The binder covers a patch of a DUF3846 domain-containing protein from Aeromonas, where several strands and their neighbouring loops present a mix of greasy and charged side chains. The binder is a 76-residue helical miniprotein that meets this surface with its first and third helices.

Target sequence: MVSNSNKYLKFTVQDGVLNQTVEAFTKGELLEQMQAAVEGRIEVARYLEAKGEPWAAVIVNEEGLMDGSVRWYVPRDSWLYQHWPEHMSYNKVPVAFGTVIIVGDNGRDFTGLSDEQLRVLCR

Starting binder: QTREEILERFADRARRLRDYQAPSLAPEDQELFAAFLEEQRERLARAPRPSSQLVYEGLYRGLMFAMALREARARQ

Modelled complex:
């Protein structure tokens, strides 16, 4: 069943401050809106599973590593820190580059995040 | 996406990463960086199912290596 949610999570850095926002997308325009948010083409940095099933995906700008995107350290007290891939860290500290988006994933398509997913991801 | 397409994507992006990063590295470290990126390409070439995600991961490791090289020089 396709999710009825039109929400996704966005992390940006402005003037050295990490901003976490819940964003809405227009149905049928999620890809275009994700590309606008990261300012380029998207890439999946990490697929997230729950109970062995597809659950969510962490989305980045595919060129963020080559274009001088702002480096930021994932907050230690965040859910994201606890689930960040170890191989995507510097000195064992999770590091991200540029805008990061989290969307739902059902194994076939990216979807909006349900209220439950948002509660978990925003903890 | 074919294995060849994925490897060409890595090569193009690795060149761009080198161009962005190498001028700030010491000459000896530029050679180490290039060798490290080639090692990442070889890992990708050996992967059972190469993908765009693995390209991103390889470039990410490359960037971390460049940062580590700079920190090592700063400690001299």
């Amino acid at each position: 069943m396709v999710s009825n949610s039109n929400k996704y999570l966005k992390f940006t850095v402005q003037d050295g401050v990490l901003n976490q926002t819940v964003e809405a997308f227009t149905k049928g325009e999620l890809l275009e809106q994700m590309q606008a948010a990261v300012e380029g083409r998207i890439e999946v940095a990490r697929y997230l599973e729950a109970k062995g099933e597809p659950w969510a995906a962490v989305i980045v700008n595919e060129e963020g590593l080559m274009d001088g995107s702002v480096r930021w350290y994932v907050p230690r007290d965040s859910w994201l820190y606890q689930h960040w891939p170890e191989h995507m860290s510097y000195n064992k500290v999770p590091v991200a580059f540029g805008t990061v988006i989290i969307v739902g994933d059902n194994g076939r398509d990216f979807t909006g995040l349900s209220d439950e997913q948002l509660r978990v991801l925003c903890r | 996406q074919t294995r060849e397409e994925i490897l060409e994507r890595f090569a193009d992006r690795a060149r761009r990463l080198r161009d962005y990063q190498a001028p700030s590295l010491a000459p000896e470290d530029q050679e180490l960086f290039a060798a490290f990126l080639e090692e990442q390409r070889e890992r990708l070439a050996r992967a059972p199912r190469p993908s765009s995600q693995l390209v991103y991961e390889g470039l990410y490791r490359g960037l971390m290596f460049a940062m580590a090289l700079r920190e090592a020089r700063a400690r001299q």

All structures here, and every rise or fall in binding, come from computation and have not been checked by experiment. Each variant edits the template, the best binder so far.

## Edits on both helices

What follows from Y20R+E57D+M64A? Binder Tyr20 rests on target Asp67, Glu57 hydrogen-bonds to target His87, and Met64 lies against target Tyr90 and Phe97.

Binding is predicted to stay about the same, so the template stands. Arg20 forms a salt bridge with target Asp67 and Asp57 keeps the hydrogen bond, while Ala64 only grazes the target. Gains and losses may cancel.

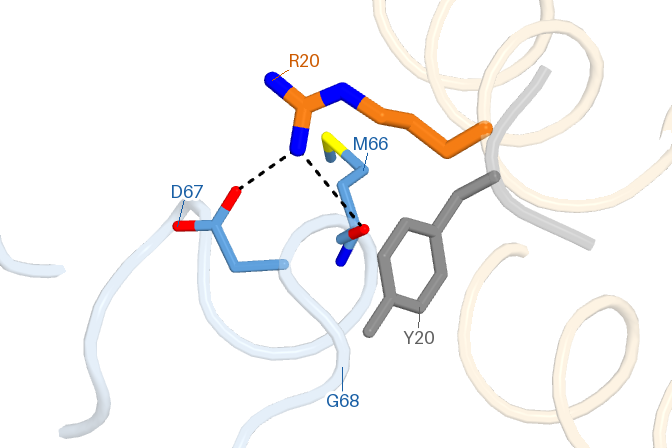
Y20R near target Met66, Asp67 and Gly68, with the old side chain gray, the new one orange and target residues blue. Dashes in these pictures mark polar contacts in a single prediction; the description keeps to bonds found in a majority of the models.

## Positions 20, 21 and 67

How does Y20R+Q21Y+M67D compare? Binder Tyr20 touches target Asp67, Gln21 has no steady partner, and Met67 lies against target Arg71 and Tyr90.

The variant is superior by the score and becomes the template. Arg20 packs against target Met66 and hydrogen-bonds to its backbone, Tyr21 bonds to the backbone of target Leu65, and Asp67 pairs with target Arg71. An acid plausibly suits that positive neighbour, though no edit can be credited alone.

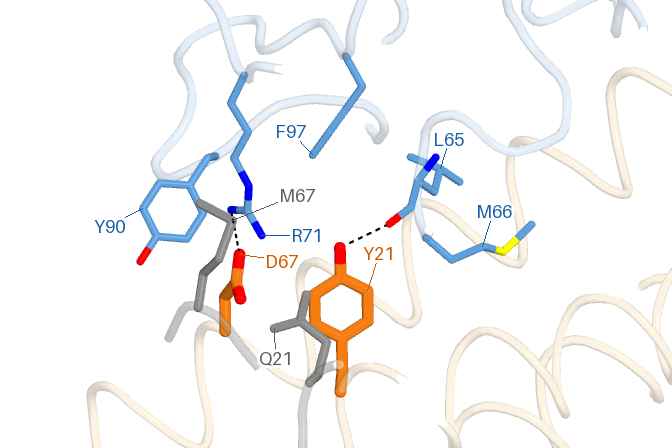
M67D and Q21Y with target Leu65, Met66, Arg71, Tyr90 and Phe97.

## Arginine at 56

What does Y56R do, given that binder Tyr56 touches target Glu43, Ala45, Val60, Leu65 and Met88?

It is predicted to weaken binding. Arg56 gains a salt bridge with target Glu43 but leaves Ala45 and Leu65, and binder Arg9 loses its own bridge to Glu43. A broad ring probably covers this largely nonpolar spot better.

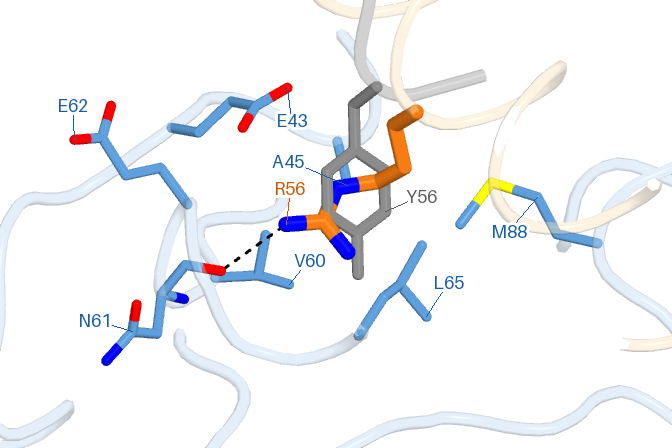
Y56R among target Glu43, Ala45, Val60, Leu65 and Met88.

## Positions 21 and 53

Where does Y21Q+Q53E lead? Binder Tyr21 bonds to the backbone of target Leu65, while Gln53 lies along target Ala45, Arg46 and Tyr47.

By the score, this variant is inferior. Gln21 finds no steady partner and binder Leu17 slips off target Leu65. Glu53 keeps most of the old contacts but forms no salt bridge with target Arg46. Losing the tyrosine may be the cost, though either edit could contribute.

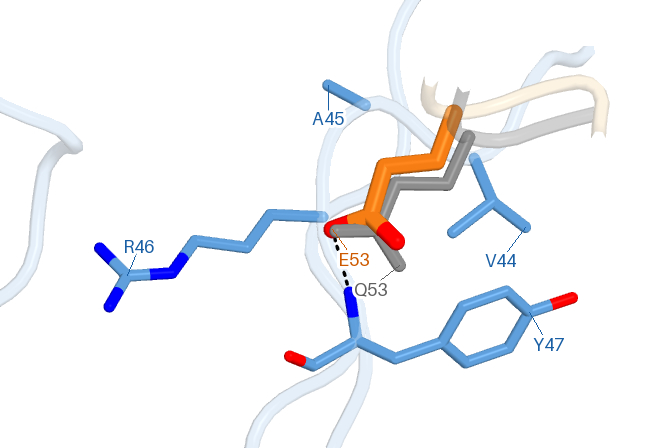
Q53E beside target Val44, Ala45, Arg46 and Tyr47.

## Serine at 60

What comes of Y60S? Binder Tyr60 nestles among target Leu65, Met88 and Phe97 and hydrogen-bonds to the backbone of Met88 and Val95.

The edit is predicted to be very harmful, and the binder can no longer be placed reliably. Serine keeps a hydroxyl but is presumably too short to fill the space or reach that backbone.

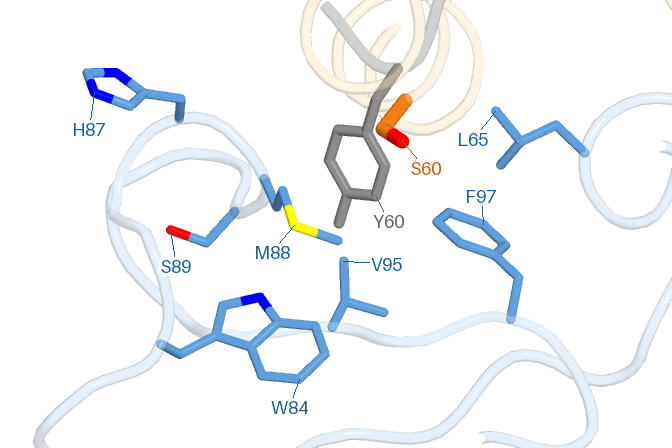
Y60S with target Leu65, Met88, Val95 and Phe97.

## Aspartate at 71

Does length matter in E71D? Binder Glu71 leans on target Tyr90 and hydrogen-bonds to it.

The edit is predicted to strengthen binding and joins the template. Asp71 keeps the hydrogen bond, and a shorter acid may give up less freedom in making it. The contacts alone do not explain the gain, since several disappear elsewhere.

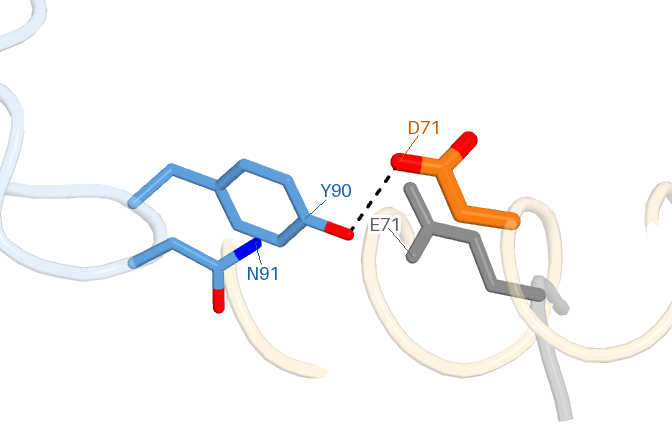
E71D next to target Tyr90 and Asn91.

## Proline at 60

How does Y60P fare? Binder Tyr60 still sits against target Leu65, Met88 and Phe97, bonded to the backbone of Val95.

Predicted binding weakens sharply, and no dependable arrangement of the complex emerges. Like serine, proline removes the aromatic ring and its reach, and it may also bend the third helix.

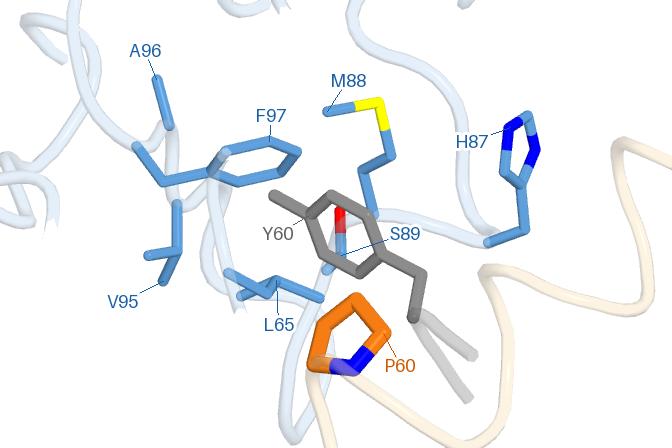
Y60P with target Leu65, Met88, Val95 and Phe97.

## Positions 21 and 54

What about Y21Q+L54E? Binder Tyr21 holds the backbone of target Leu65, whereas Leu54 makes no lasting contact with the target.

The pair is predicted to be harmful. Neither new residue engages the target, and binder Leu17 again leaves target Leu65. Both variants carrying Y21Q share this loss, which suggests, without isolating it, that Tyr21 steadies the first helix.

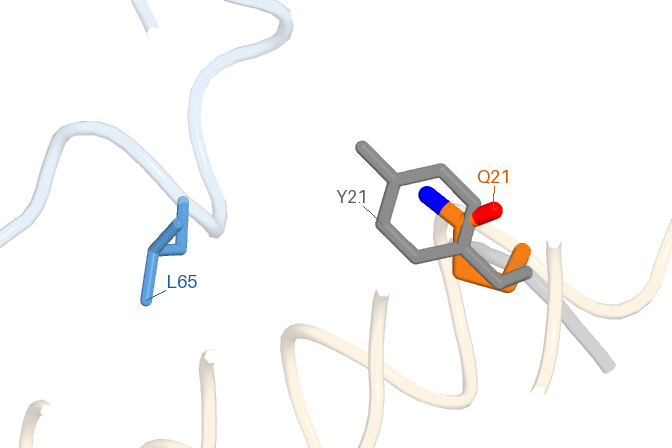
Y21Q near target Leu65.

## Positions 17 and 20

What happens with L17A+R20L? Binder Leu17 touches target Leu65 and Met66, and Arg20 rests on Met66 too.

The edits are predicted to be harmless but bring no clear gain, so the template is unchanged. Ala17 just brushes target Met66, while Leu20 packs against it. Position 20 may therefore work through its hydrocarbon portion more than its charge.

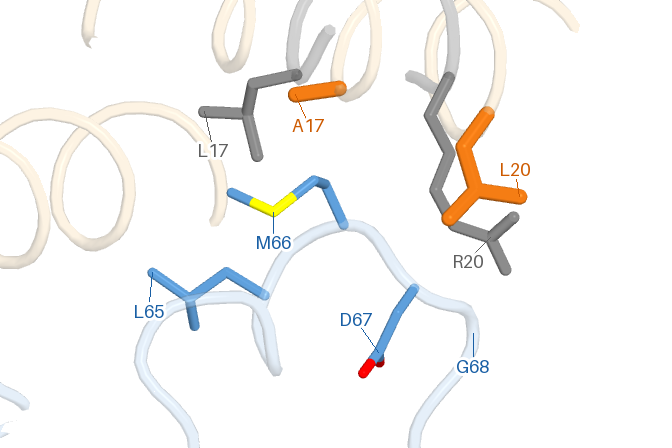
R20L and L17A by target Leu65, Met66, Asp67 and Gly68.

## Positions 13 and 57

What is the effect of R13F+E57D? Binder Arg13 forms salt bridges with target Glu62 and Glu63 and touches Met66, while Glu57 lies against target His87.

This variant is far superior by the score and becomes the template. Phe13 spreads over the same target residues, binder Arg9 takes up a bridge to Glu62, and Asp57 hydrogen-bonds to His87. A ring may cover the methionine and the acids' carbon stems well. E57D appeared earlier in a neutral combination, but neither edit is tested alone.

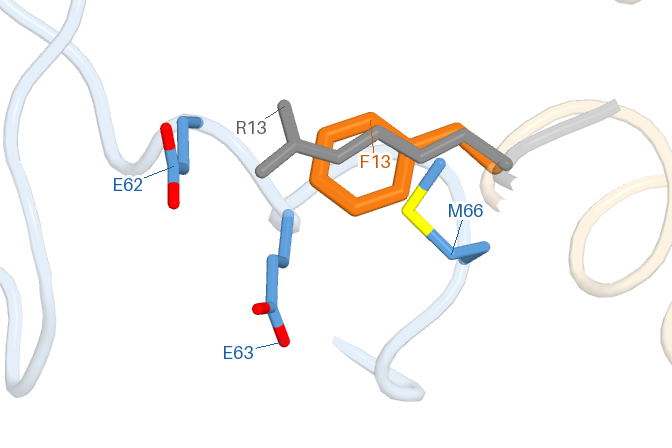
R13F against target Glu62, Glu63 and Met66.

## Positions 13, 67 and 71

How does the complex respond to F13T+D67P+D71Y? Binder Phe13 covers target Glu62, Glu63 and Met66, Asp67 pairs with target Arg71, and Asp71 bonds to target Tyr90.

The combination is predicted to weaken binding greatly, leaving the binder's position uncertain. It removes a ring and both acids and puts proline in a helix, so the blame cannot be divided.

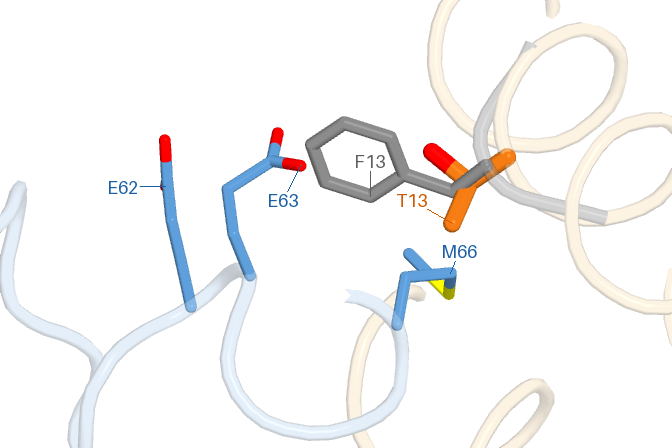
F13T with target Glu62, Glu63 and Met66.

## Tyrosine at 20

What does R20Y do, restoring the starting residue where binder Arg20 lies on target Met66?

The variant is far inferior by the score and has no trustworthy placement. The starting binder accommodated tyrosine here, so context seems to matter. Perhaps the helix, now carrying Phe13 and Tyr21, sits in a way that leaves little room for another ring.

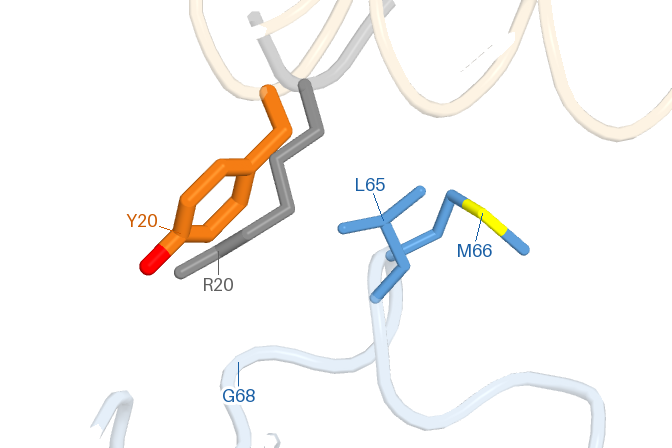
R20Y near target Leu65, Met66 and Gly68.

## Positions 9 and 13

Where does R9I+F13M leave the design? Binder Arg9 bridges to target Glu62, and Phe13 covers target Glu62, Glu63 and Met66.

A large loss of binding is predicted, with no reliable model of the complex. Isoleucine cannot form the salt bridge and methionine lacks a flat face, so greasiness alone seems insufficient beside these acids.

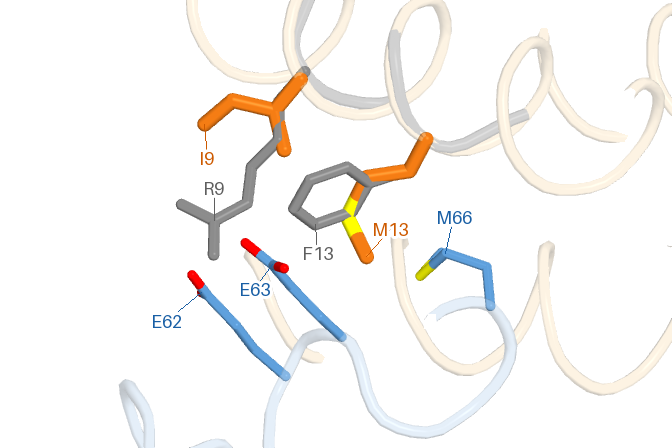
F13M and R9I, laid onto the earlier design's pose, with target Glu62, Glu63 and Met66.

## Positions 9, 53 and 56

What results from R9N+Q53M+Y56I? Binder Arg9 pairs with target Glu62, Gln53 touches target Glu43 and Tyr47, and Tyr56 spans target Glu43, Ala45, Val60, Leu65 and Met88.

Together they are predicted to be very harmful. Asn9 has no steady partner, Met53 touches target His87, and Ile56 reaches only His87 and Met88. The third helix appears to lose its footing on the strands, though any of the edits could contribute to the drop.

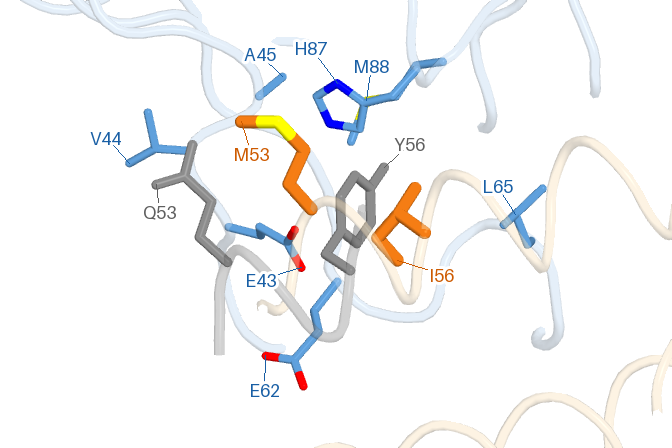
Y56I and Q53M with target Glu43, Ala45, Leu65, His87 and Met88.

## Positions 53 and 67

How does Q53H+D67N rank? Binder Gln53 has a backbone hydrogen bond with target Glu43 and touches Tyr47, while Asp67 pairs with target Arg71.

It is inferior by the score. His53 lies on target Val44 and Tyr47 without that bond, and Asn67 stays on target Tyr90 without the salt bridge. Asparagine resembles aspartate in shape, so the missing charge is a plausible cause, though His53 may share it.

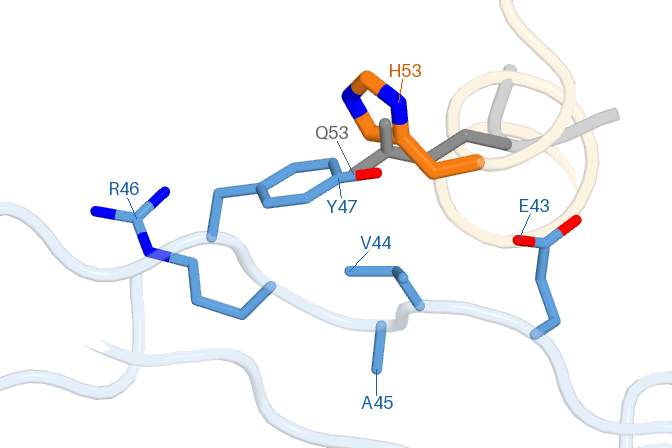
Q53H along target Glu43, Val44 and Tyr47.

## Alanine at 61

How much changes with R61A, when binder Arg61 touches only target His87?

Binding is predicted to weaken greatly. Ala61 makes no steady contact, binder Ser52 and Gln53 lose their bonds to target Glu43, and Gln53 and Tyr56 now touch His87. Arginine may help position the whole helix, since its own contact seems too modest to explain the drop.

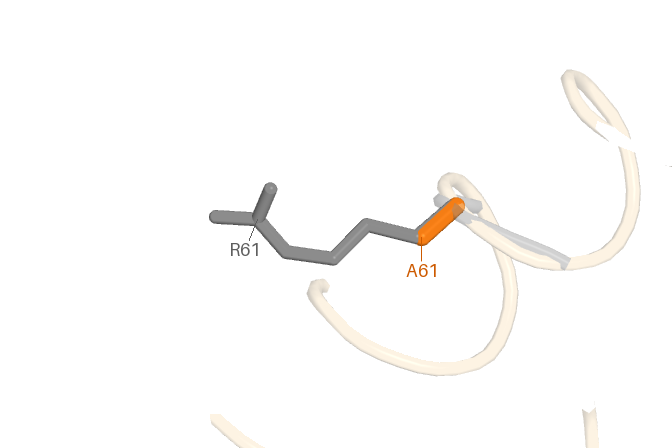
R61A, with the old binder laid onto the new pose and no target residue close enough to draw.

## Glycine at 71

What does D71G bring? Binder Asp71 touches target Tyr90 and hydrogen-bonds to it.

The score places this variant far below the template. Gly71 makes no lasting contact, and distant binder Ser52 and Gln53 release target Glu43. Glycine lacks the bond that both acids supplied and may also loosen the helix end.

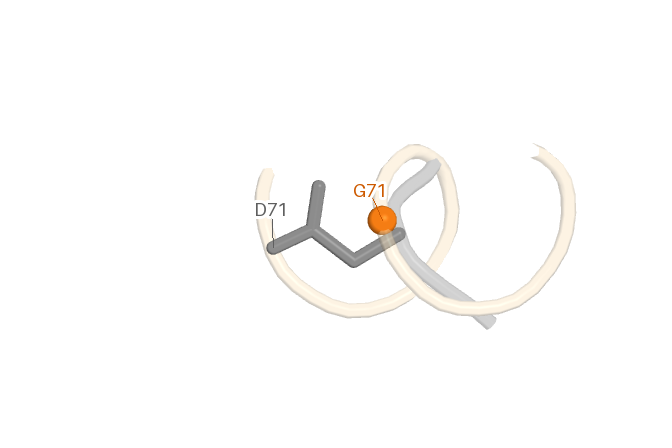
D71G, with the old binder laid onto the new pose and no target residue near enough to show.

## Positions 13, 16 and 64

What should we expect of F13N+R16K+M64Y? Binder Phe13 covers target Glu62, Glu63 and Met66, Arg16 bridges to target Glu63, and Met64 fits against target Ser89, Tyr90, Val95 and Phe97.

The variant is predicted to bind much more weakly. Lys16 preserves the bridge, but Asn13 touches only target Met66, and Tyr64 turns to target Tyr90 and Asn91, away from Val95 and Phe97. Lost nonpolar packing on both helices is a likely reason.

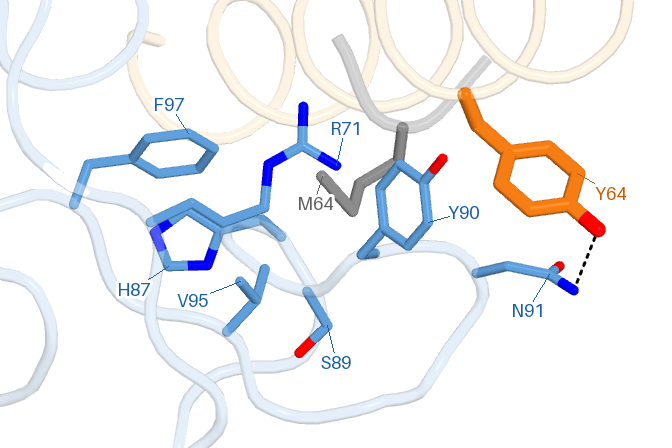
M64Y among target Ser89, Tyr90, Asn91, Val95 and Phe97.

## Histidine at 20

How does R20H perform where binder Arg20 rests on target Met66?

The edit is predicted to be strongly harmful. His20 only skims target Met66 and Gly68. Since leucine was tolerated alongside L17A and tyrosine was not on this template, an aliphatic chain may now fit here better than a ring.

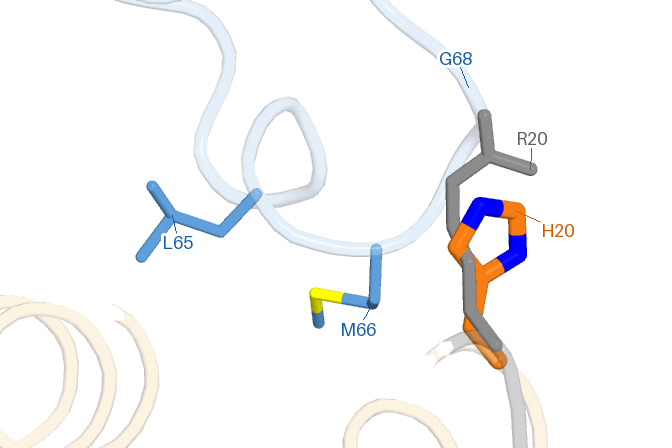
R20H by target Leu65, Met66 and Gly68.

## What the target wants

The best design carries R13F+Y20R+Q21Y+E57D+M67D+E71D. It is far superior to the start by the score, and its interface is predicted with confidence.

Final binder: QTREEILERFADFARRLRDRYAPSLAPEDQELFAAFLEEQRERLARAPRPSSQLVYDGLYRGLMFADALRDARARQ

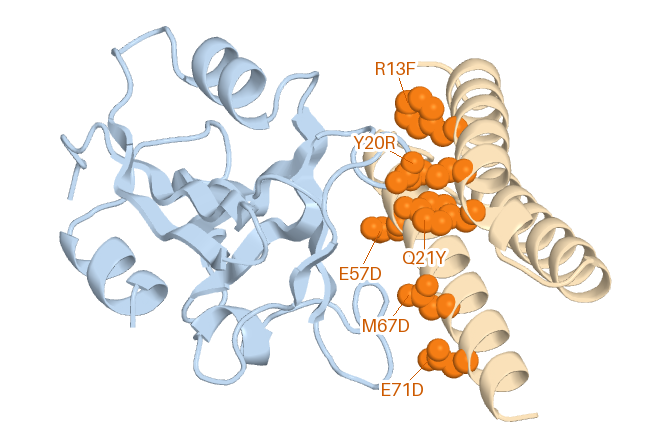
The final complex, with the target pale blue, the binder pale orange and side chains that differ from the start as orange spheres.

On the third helix, the predictions favor tyrosines at binder positions 56 and 60, covering the nonpolar patch around target Leu65 and Met88. Binder Leu63 and Met64 extend that cover over target Phe97, though neither was edited alone. Around this core, they favor Arg61 against target His87, Asp71 bonded to target Tyr90 and, on evidence from combined edits, Asp67 facing target Arg71 and Asp57 at His87.

On the first helix, they favor an aliphatic stretch such as arginine's at position 20, resting on target Met66. Combined edits also point to Phe13 over that methionine, Tyr21 reaching the backbone of target Leu65, and positive residues at 9 and 16 facing target Glu62 and Glu63.

The predictions argue against shrinking binder Tyr60 or Arg61, placing proline or glycine on the binding face of the third helix, putting a ring at position 20 of this design, or trading the broad packing of Tyr56 for a salt bridge.